Q: A phenylalanine sits on one helix of the site, an aromatic ring among small, greasy and charged neighbours. The site belongs to a bacterial manganese transport regulator, and the binder is a nanobody, numbered sequentially along its chain.

Target: METTPATETTPAIQDYLGAIYDLAGSDKPVIGARLARYMHLSAPSIAEALRRMRKDGYVRVEGRKEIRLTSKGLDIAETMARRHRLLERWLTDVLGLDWARAHDEAHRLEHALSPVVEERLAKMLGMPSTCPHGNPIPGMPAPEAHHPIPLSQAVSGQTLVVDRITEEAEADRQLLRFLWESGIRPGVRLTVREVAPYAGTISVQIEGRTITMGLAASHKIWVYDPQEPEPKTRDRRTRAAKARH

Starting nanobody: QVQLQESGGGLVQAGGSLRLSCAASGRTSSIYLMGWFRQAPGKEREFVATVDLDDDIIVYADFVKGRFTLSRDNAKNMVYLQMNSLKPEDTAVYYCGAARSALVETAAANYDYWGQGTQVTVSS

Structure prediction before any mutation:
Amino acid sequence: METTPATETTPAIQDYLGAIYDLAGSDKPVIGARLARYMHLSAPSIAEALRRMRKDGYVRVEGRKEIRLTSKGLDIAETMARRHRLLERWLTDVLGLDWARAHDEAHRLEHALSPVVEERLAKMLGMPSTCPHGNPIPGMPAPEAHHPIPLSQAVSGQTLVVDRITEEAEADRQLLRFLWESGIRPGVRLTVREVAPYAGTISVQIEGRTITMGLAASHKIWVYDPQEPEPKTRDRRTRAAKARH
Amino acid sequence: QVQLQESGGGLVQAGGSLRLSCAASGRTSSIYLMGWFRQAPGKEREFVATVDLDDDIIVYADFVKGRFTLSRDNAKNMVYLQMNSLKPEDTAVYYCGAARSALVETAAANYDYWGQGTQVTVSS
Repeated sequence: METTPATETTPAIQDYLGAIYDLAGSDKPVIGARLARYMHLSAPSIAEALRRMRKDGYVRVEGRKEIRLTSKGLDIAETMARRHRLLERWLTDVLGLDWARAHDEAHRLEHALSPVVEERLAKMLGMPSTCPHGNPIPGMPAPEAHHPIPLSQAVSGQTLVVDRITEEAEADRQLLRFLWESGIRPGVRLTVREVAPYAGTISVQIEGRTITMGLAASHKIWVYDPQEPEPKTRDRRTRAAKARH
Repeated sequence: QVQLQESGGGLVQAGGSLRLSCAASGRTSSIYLMGWFRQAPGKEREFVATVDLDDDIIVYADFVKGRFTLSRDNAKNMVYLQMNSLKPEDTAVYYCGAARSALVETAAANYDYWGQGTQVTVSS
């Protein structure tokens, strides 16, 4: 594996910073337990890595447990997230890999991607705003803003559009494969058929097919009402991009 | 591997309360659900309650009807089941389970790891 010549960080540190960045995009604090689960690493490994990144000025810990990126850490994390998400876009849209495979291959390639190749890749892809999962690509044009909610909070009879799949879902390989095979992807229209809270399931219909999933899984799929006005008074006639809120 | 250890079971009179605890150890970073199932003699293991460790979404079985409350201590990989207004039909061995996928939280087949169980007996 080849690292970027201009960086003094290792692939391991780049992975930690990218993961913290990914998790910080939610409304939940980034704590060691979330990071360990997301990265499939042990608590002792996370604790040791955090001590080193804190000493080297990449992260800080606020209060007793919240992990925050410094500006130094954020620069690296945004670069890694941009490279990862551009690669995922290329691997899925051009090379036709499924999400689980594209995620793994993007992870292998991102550490070796140079700024020249990164720029050419972004241009070739048409300066995409989001990755295949609907998450914004740092440094690209802003995606269209919406008011997304978790699918788990939708009501029977609603017709909604998939906005994004959460970062936590990407770490669940079984869930990620299920979503790919079911056709649950950003931009897809679905109709909520049944919400059964005590049974722990939700059923949706996509182009005549009924798909049933667990409530916890459905919480990791975010959807919006295409008839609802865009937030922050943006003109709906000029927008087609998805946004994360 | 993940190891699960239950505690807190016992004998209680109808209308009483018990609090069950489950501690997870080992490679806990790979689990997405932790929850409780129960098994009465001669019956299949029945879903009680579970929590998604990423989003804190909790699902309860219909028979719970607000009598049980699931909570957790994220820092300690602990989940708790507060059982109130206990009935004789709640008598069972209660098992803690953990799953490596959040896909189907109510199906025992989705759970990869199990504790040894703790007996709850509710006398009339």

How do they meet?

A: Every structure and binding effect here is inferred by computation, not observed. The nanobody's CDR3 reaches that phenylalanine, Phe178, along with the target's Asp172 and Gly214 to Ala216. An acidic CDR2 faces the target's Lys28, Arg37 and Lys220, while CDR1 lies against its His40 and Ala171.

Q: With that as the baseline, what does L103Y do?

A: Predicted binding is greatly reduced. Leu103 in CDR3 rests on the target's Phe178 and forms a backbone hydrogen bond with Gly214. With tyrosine, no reliable complex emerges, perhaps because the larger, polar-tipped ring fits poorly there.

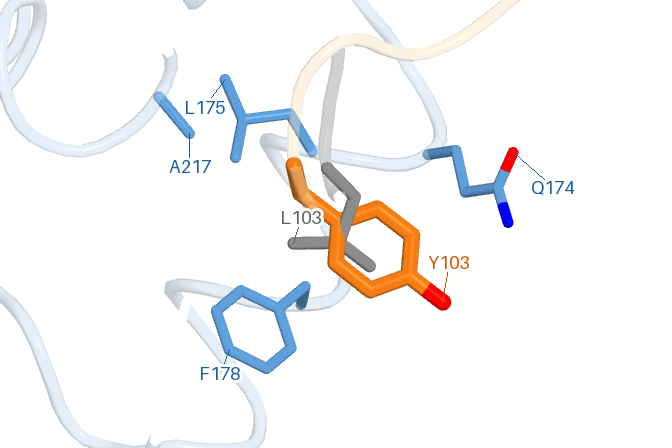
L103Y near target Gln174, Leu175 and Phe178, with the old side chain gray, the new one orange and target residues blue. Only one of the repeated predictions is pictured each time, with dashes for its possible hydrogen bonds; the text follows the consensus of the predictions, so the two can differ.

Q: And D54E, in CDR2?

A: The calculation strongly disfavors it. Asp54 forms salt bridges with the target's Arg37 and Lys220, and its backbone bonds to Lys28. Glutamate keeps the charge but gives no dependable placement, suggesting that reach matters too.

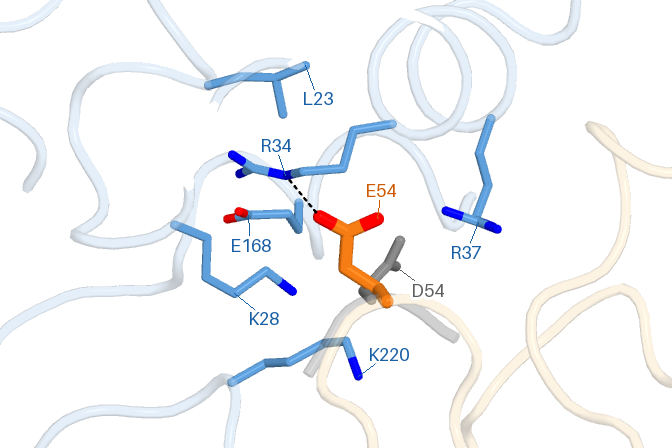
D54E among target Lys28, Arg37, Glu168 and Lys220.

Q: What about V104S?

A: Predicted binding is improved, and this becomes the baseline. Neither side chain at this CDR3 position keeps contact with the target, so the effect is probably indirect. The binder's Asp55 gains salt bridges with target Lys28 and Lys220, while a few contacts lapse, including Leu103's backbone bond.

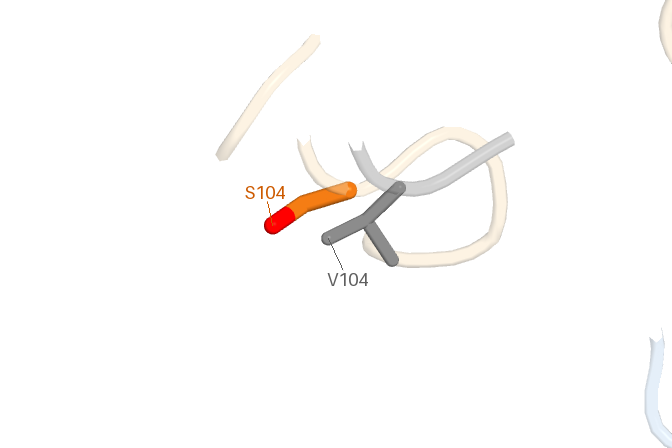
V104S, with no target residue close enough to draw.

Q: How does A102T fare?

A: It is heavily disfavored by the calculation. Ala102 in CDR3 bonds through its backbone to the target's Asp172, and the mutant has no trustworthy binding position. Threonine's branch may be awkward in this version of the loop.

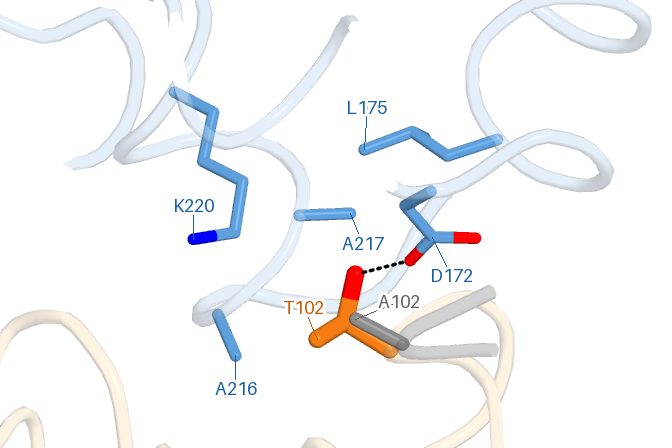
A102T beside target Asp172, Ala216, Ala217 and Lys220.

Q: What happens with R100E?

A: Predicted binding is sharply reduced. Arg100 in CDR3 only grazes the target's Asp172, yet reversing its charge leaves the complex uncertain. Repulsion or an altered loop shape is possible, but so faint a contact explains little.

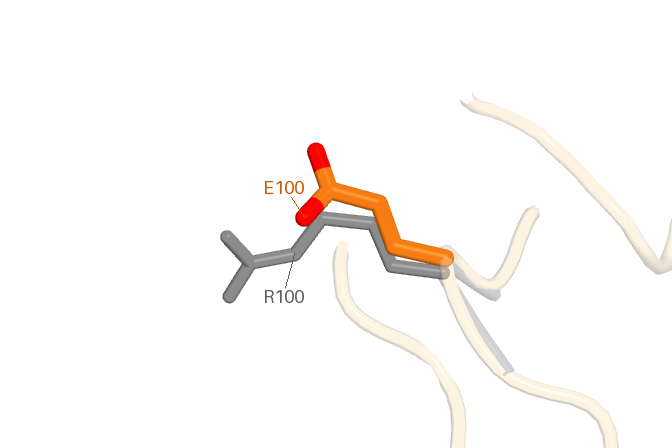
R100E overlaid on the baseline pose, with no target residue close enough to draw.

Q: And its neighbour, S101D?

A: The calculation disfavors it by a wide margin. Ser101 hydrogen-bonds to the target's Asp172 and touches Gln174. Aspartate would set one negative charge against another, which may be why no convincing complex forms.

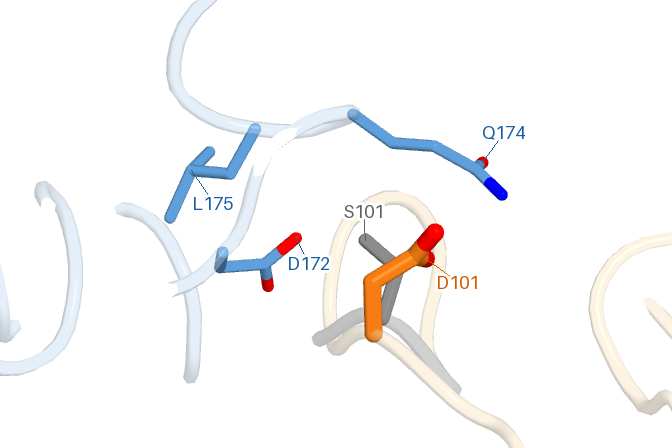
S101D overlaid on the baseline pose, near target Asp172, Gln174 and Leu175.

Q: What does D52Q do in CDR2?

A: Predicted binding is reduced. Glutamine still touches the target's Ala216 but lacks Asp52's salt bridge with Lys220, and the binder's Asp54 and Asp55 lose some packing. Either the lost charge or the added length could be responsible.

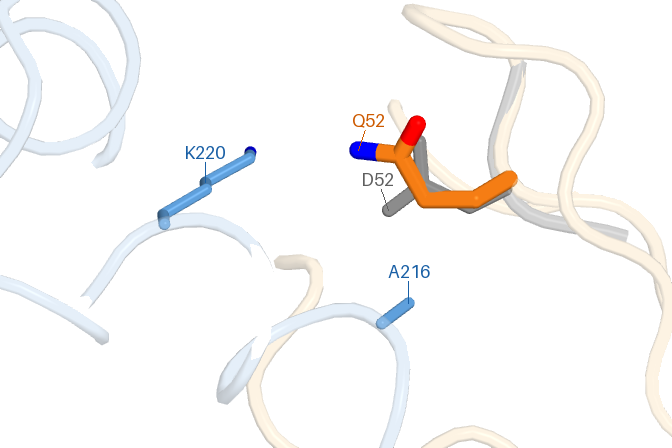
D52Q beside target Ala216 and Lys220.

Q: What about E105M, in CDR3?

A: The calculation favors it, so it joins Ser104 in the baseline. Glu105 hydrogen-bonds to the backbone of the target's Leu215 and Ala216, whereas methionine lies against those residues. A flexible, greasy chain plausibly suits this nonpolar patch better than a charge. Leu103 also regains its bond to target Gly214.

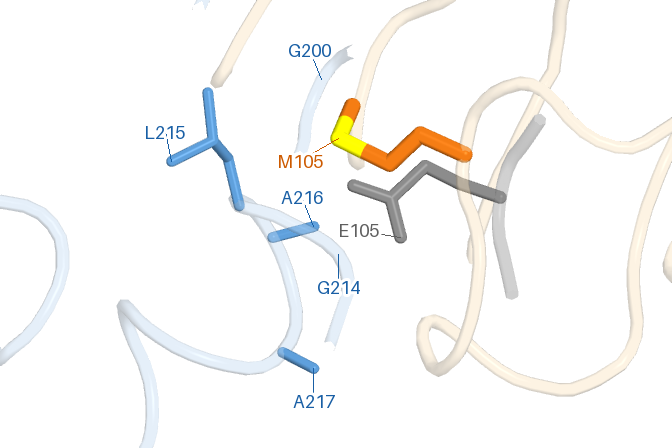
E105M near target Gly214, Leu215, Ala216 and Ala217.

Q: How does D52E compare?

A: Predicted binding is reduced. Glutamate keeps both the salt bridge to the target's Lys220 and the contact with Ala216, but the binder's Asp54 slips off Lys220's side chain packing and Met105 leaves Leu215. Since glutamine also falls short, extra length looks like the shared problem.

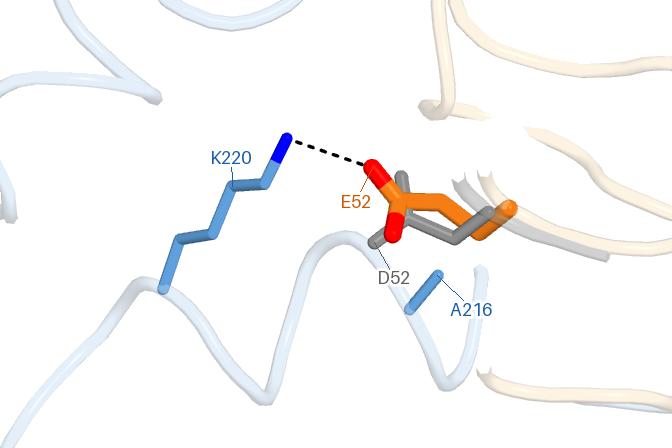
D52E beside target Ala216 and Lys220.

Q: And M105I?

A: It is strongly disfavored by the calculation. Where methionine covers the target's Leu215 and Ala216, isoleucine yields no settled complex. Both are hydrophobic, so the patch seems to prefer a long, unbranched shape.

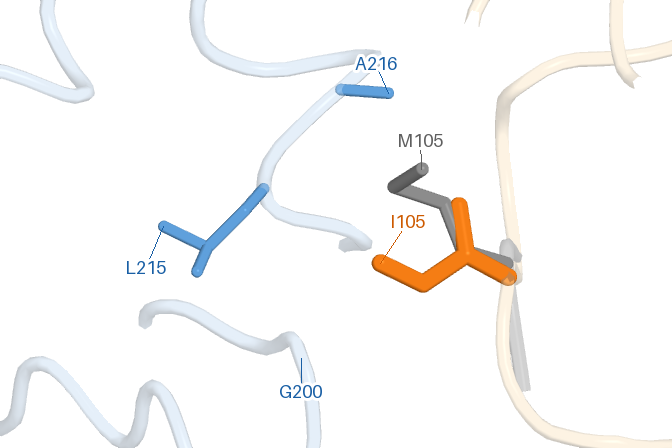
M105I near target Gly200, Leu215 and Ala216.

Q: What comes of L103D?

A: Predicted binding is greatly reduced, with no reliable fit. A short, charged group replaces the leucine against the target's Phe178, probably sacrificing hydrophobic contact where a charge is costly to bury.

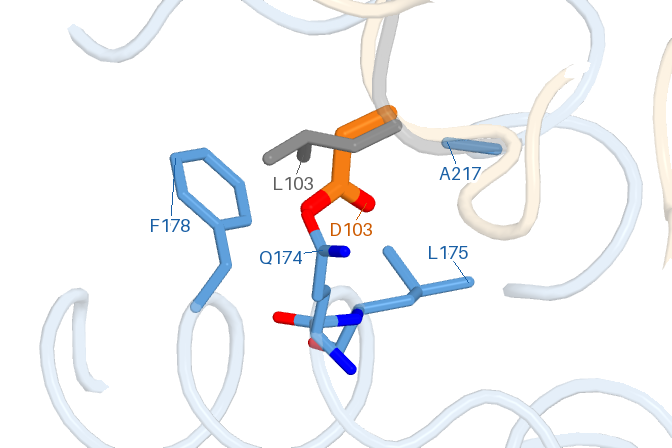
L103D overlaid on the baseline pose, near target Leu175, Phe178 and Ala217.

Q: What about Y32S + S101T + T106H?

A: The calculation heavily disfavors the combination. In the baseline, Tyr32 of CDR1 touches the target's His40 and Asp172 and bonds to Ala171's backbone. Ser101 bonds to target Asp172, and Thr106 to Ala199's backbone. The mutant cannot be placed with confidence, and no one change can be singled out.

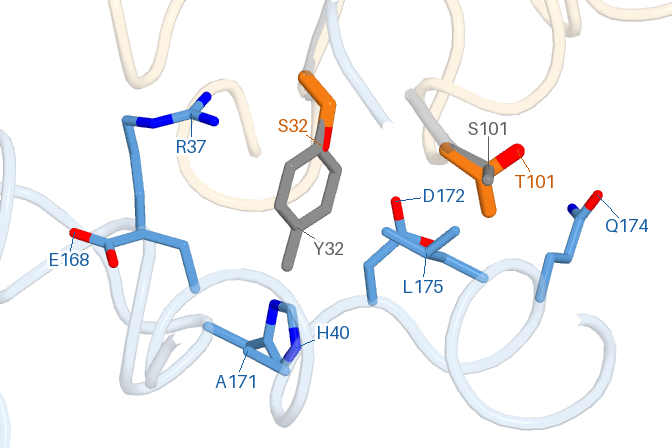
Y32S + S101T overlaid on the baseline pose, near target Arg37, His40, Ala171 and Asp172.

Q: And I31Y + D52Q + M105I?

A: Predicted binding is much reduced, and the complex is again uncertain. Ile31 in CDR1 makes a backbone bond to the target's Arg37. The other two changes are each disfavored alone, so little can be concluded about tyrosine here.

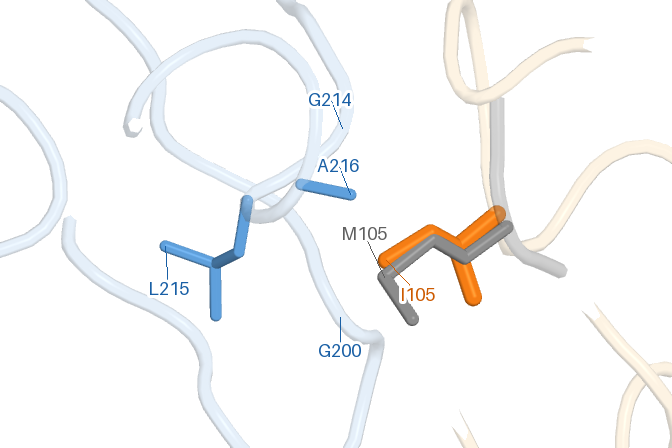
M105I within the triple mutant, near target Gly214, Leu215 and Ala216.

Q: What does A102L do?

A: The calculation disfavors it. Leucine keeps the backbone bond to the target's Asp172 and adds contacts with Ala217 and Lys220. However, the binder's Asp54 stops packing against target Glu168 and Lys220, so the added bulk may crowd it.

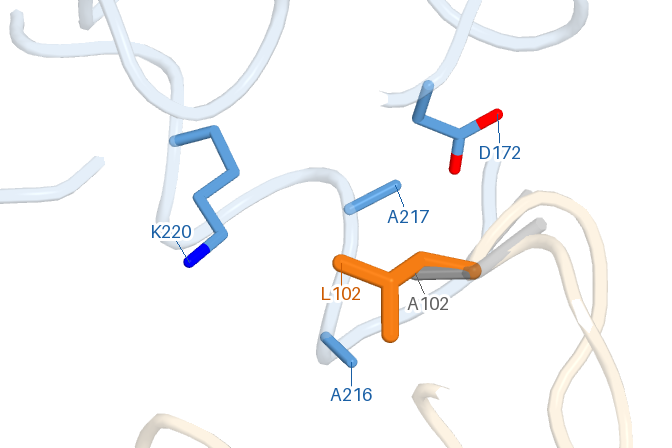
A102L beside target Asp172, Ala217 and Lys220.

Q: And V59Y, in CDR2?

A: Predicted binding is reduced. Valine touches the target's Gly200, while tyrosine reaches Leu215 and Ala216 instead. The binder's Asp52 and Asp54 lose packing, and its framework Arg72 comes near the like-charged target Arg37. The ring may be shifting the whole fit.

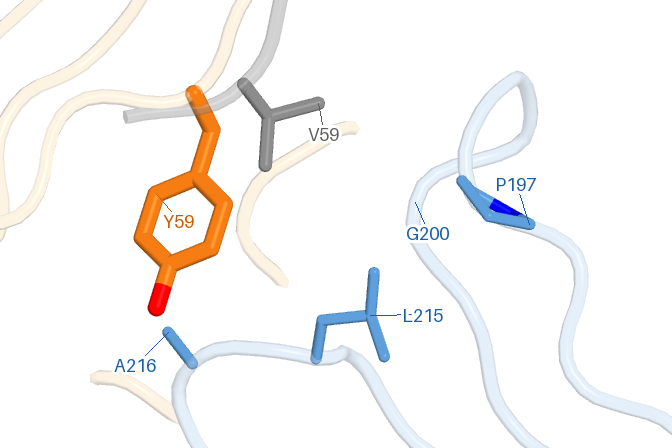
V59Y near target Pro197, Gly200, Leu215 and Ala216.

Q: How does I58T + A102T + A107D fare?

A: Predicted binding is improved, and all three enter the baseline. Thr102 trades the backbone bond to the target's Asp172 for packing on Ala216 and Ala217. Binder positions 58 and 107 make no lasting contact, before or after. The binder's Ile57 and Thr106 gain packing, although Asp52 loses its salt bridge and Ser101 its hydrogen bond.

A102T alone is disfavored on an earlier baseline, so its effect appears to depend on its companions or on Met105. The credit goes to the set.

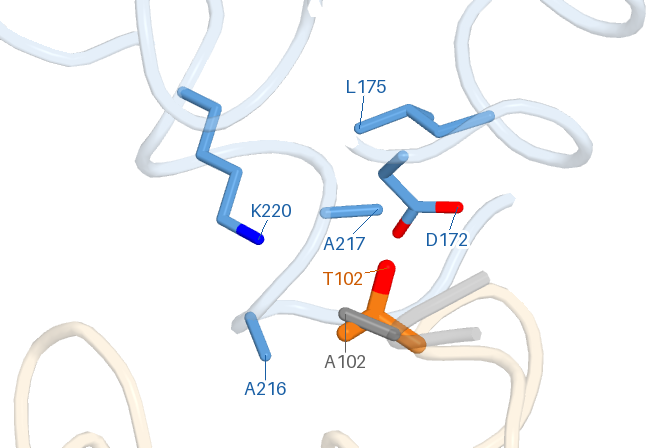
A102T within the triple mutant, beside target Asp172, Ala216, Ala217 and Lys220.

Q: What about S29D + Y32N + L103M?

A: It is strongly disfavored by the calculation. In the baseline, Ser29 contacts the target's His40, Tyr32 meets Arg37, Ala171 and Asp172, and Leu103 rests on Phe178. With CDR1 and CDR3 altered together, no credible complex remains, and the cause cannot be isolated.

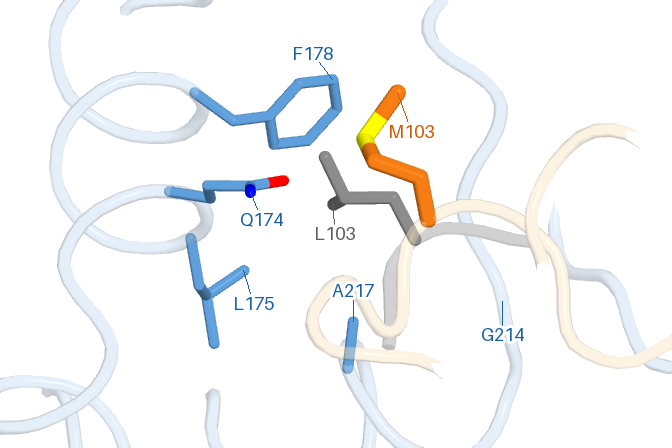
L103M within the triple mutant, overlaid on the baseline pose near target Leu175, Phe178 and Gly214.

Q: Which design comes out best overall?

A: The one carrying I58T + A102T + V104S + E105M + A107D. Its predicted binding is greatly improved over the start, with a confidently modelled interface.

Final nanobody: QVQLQESGGGLVQAGGSLRLSCAASGRTSSIYLMGWFRQAPGKEREFVATVDLDDDITVYADFVKGRFTLSRDNAKNMVYLQMNSLKPEDTAVYYCGAARSTLSMTDAANYDYWGQGTQVTVSS

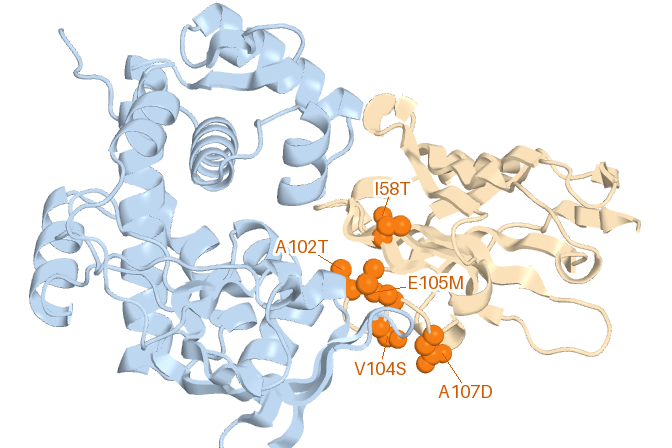
The final complex, with the target pale blue, the binder pale orange and side chains that differ from the start as orange spheres.

Q: So what does this target want from a binder?

A: The predictions favor short acidic side chains facing its basic residues: Asp54 bridging to Arg37 and Lys220, and Asp55 to Lys28. Its nonpolar surface suits Leu103 against Phe178, with flexible Met105 and Ile57 over Leu215 and Ala216. Thr102 fits by the target's Ala216 and Ala217, though it is favored only alongside other changes. Tyr32 and Thr106 supply hydrogen bonds to the target's backbone, but neither is tested alone.

The calculations argue against lengthening the binder's Asp52 or Asp54, adding bulk at 59, using leucine at 102 or isoleucine at 105, and putting tyrosine or aspartate at 103. They also disfavor acids at 100 and 101, near the target's Asp172. Keeping a side chain's chemistry is often not enough here, since its length and shape appear to matter too.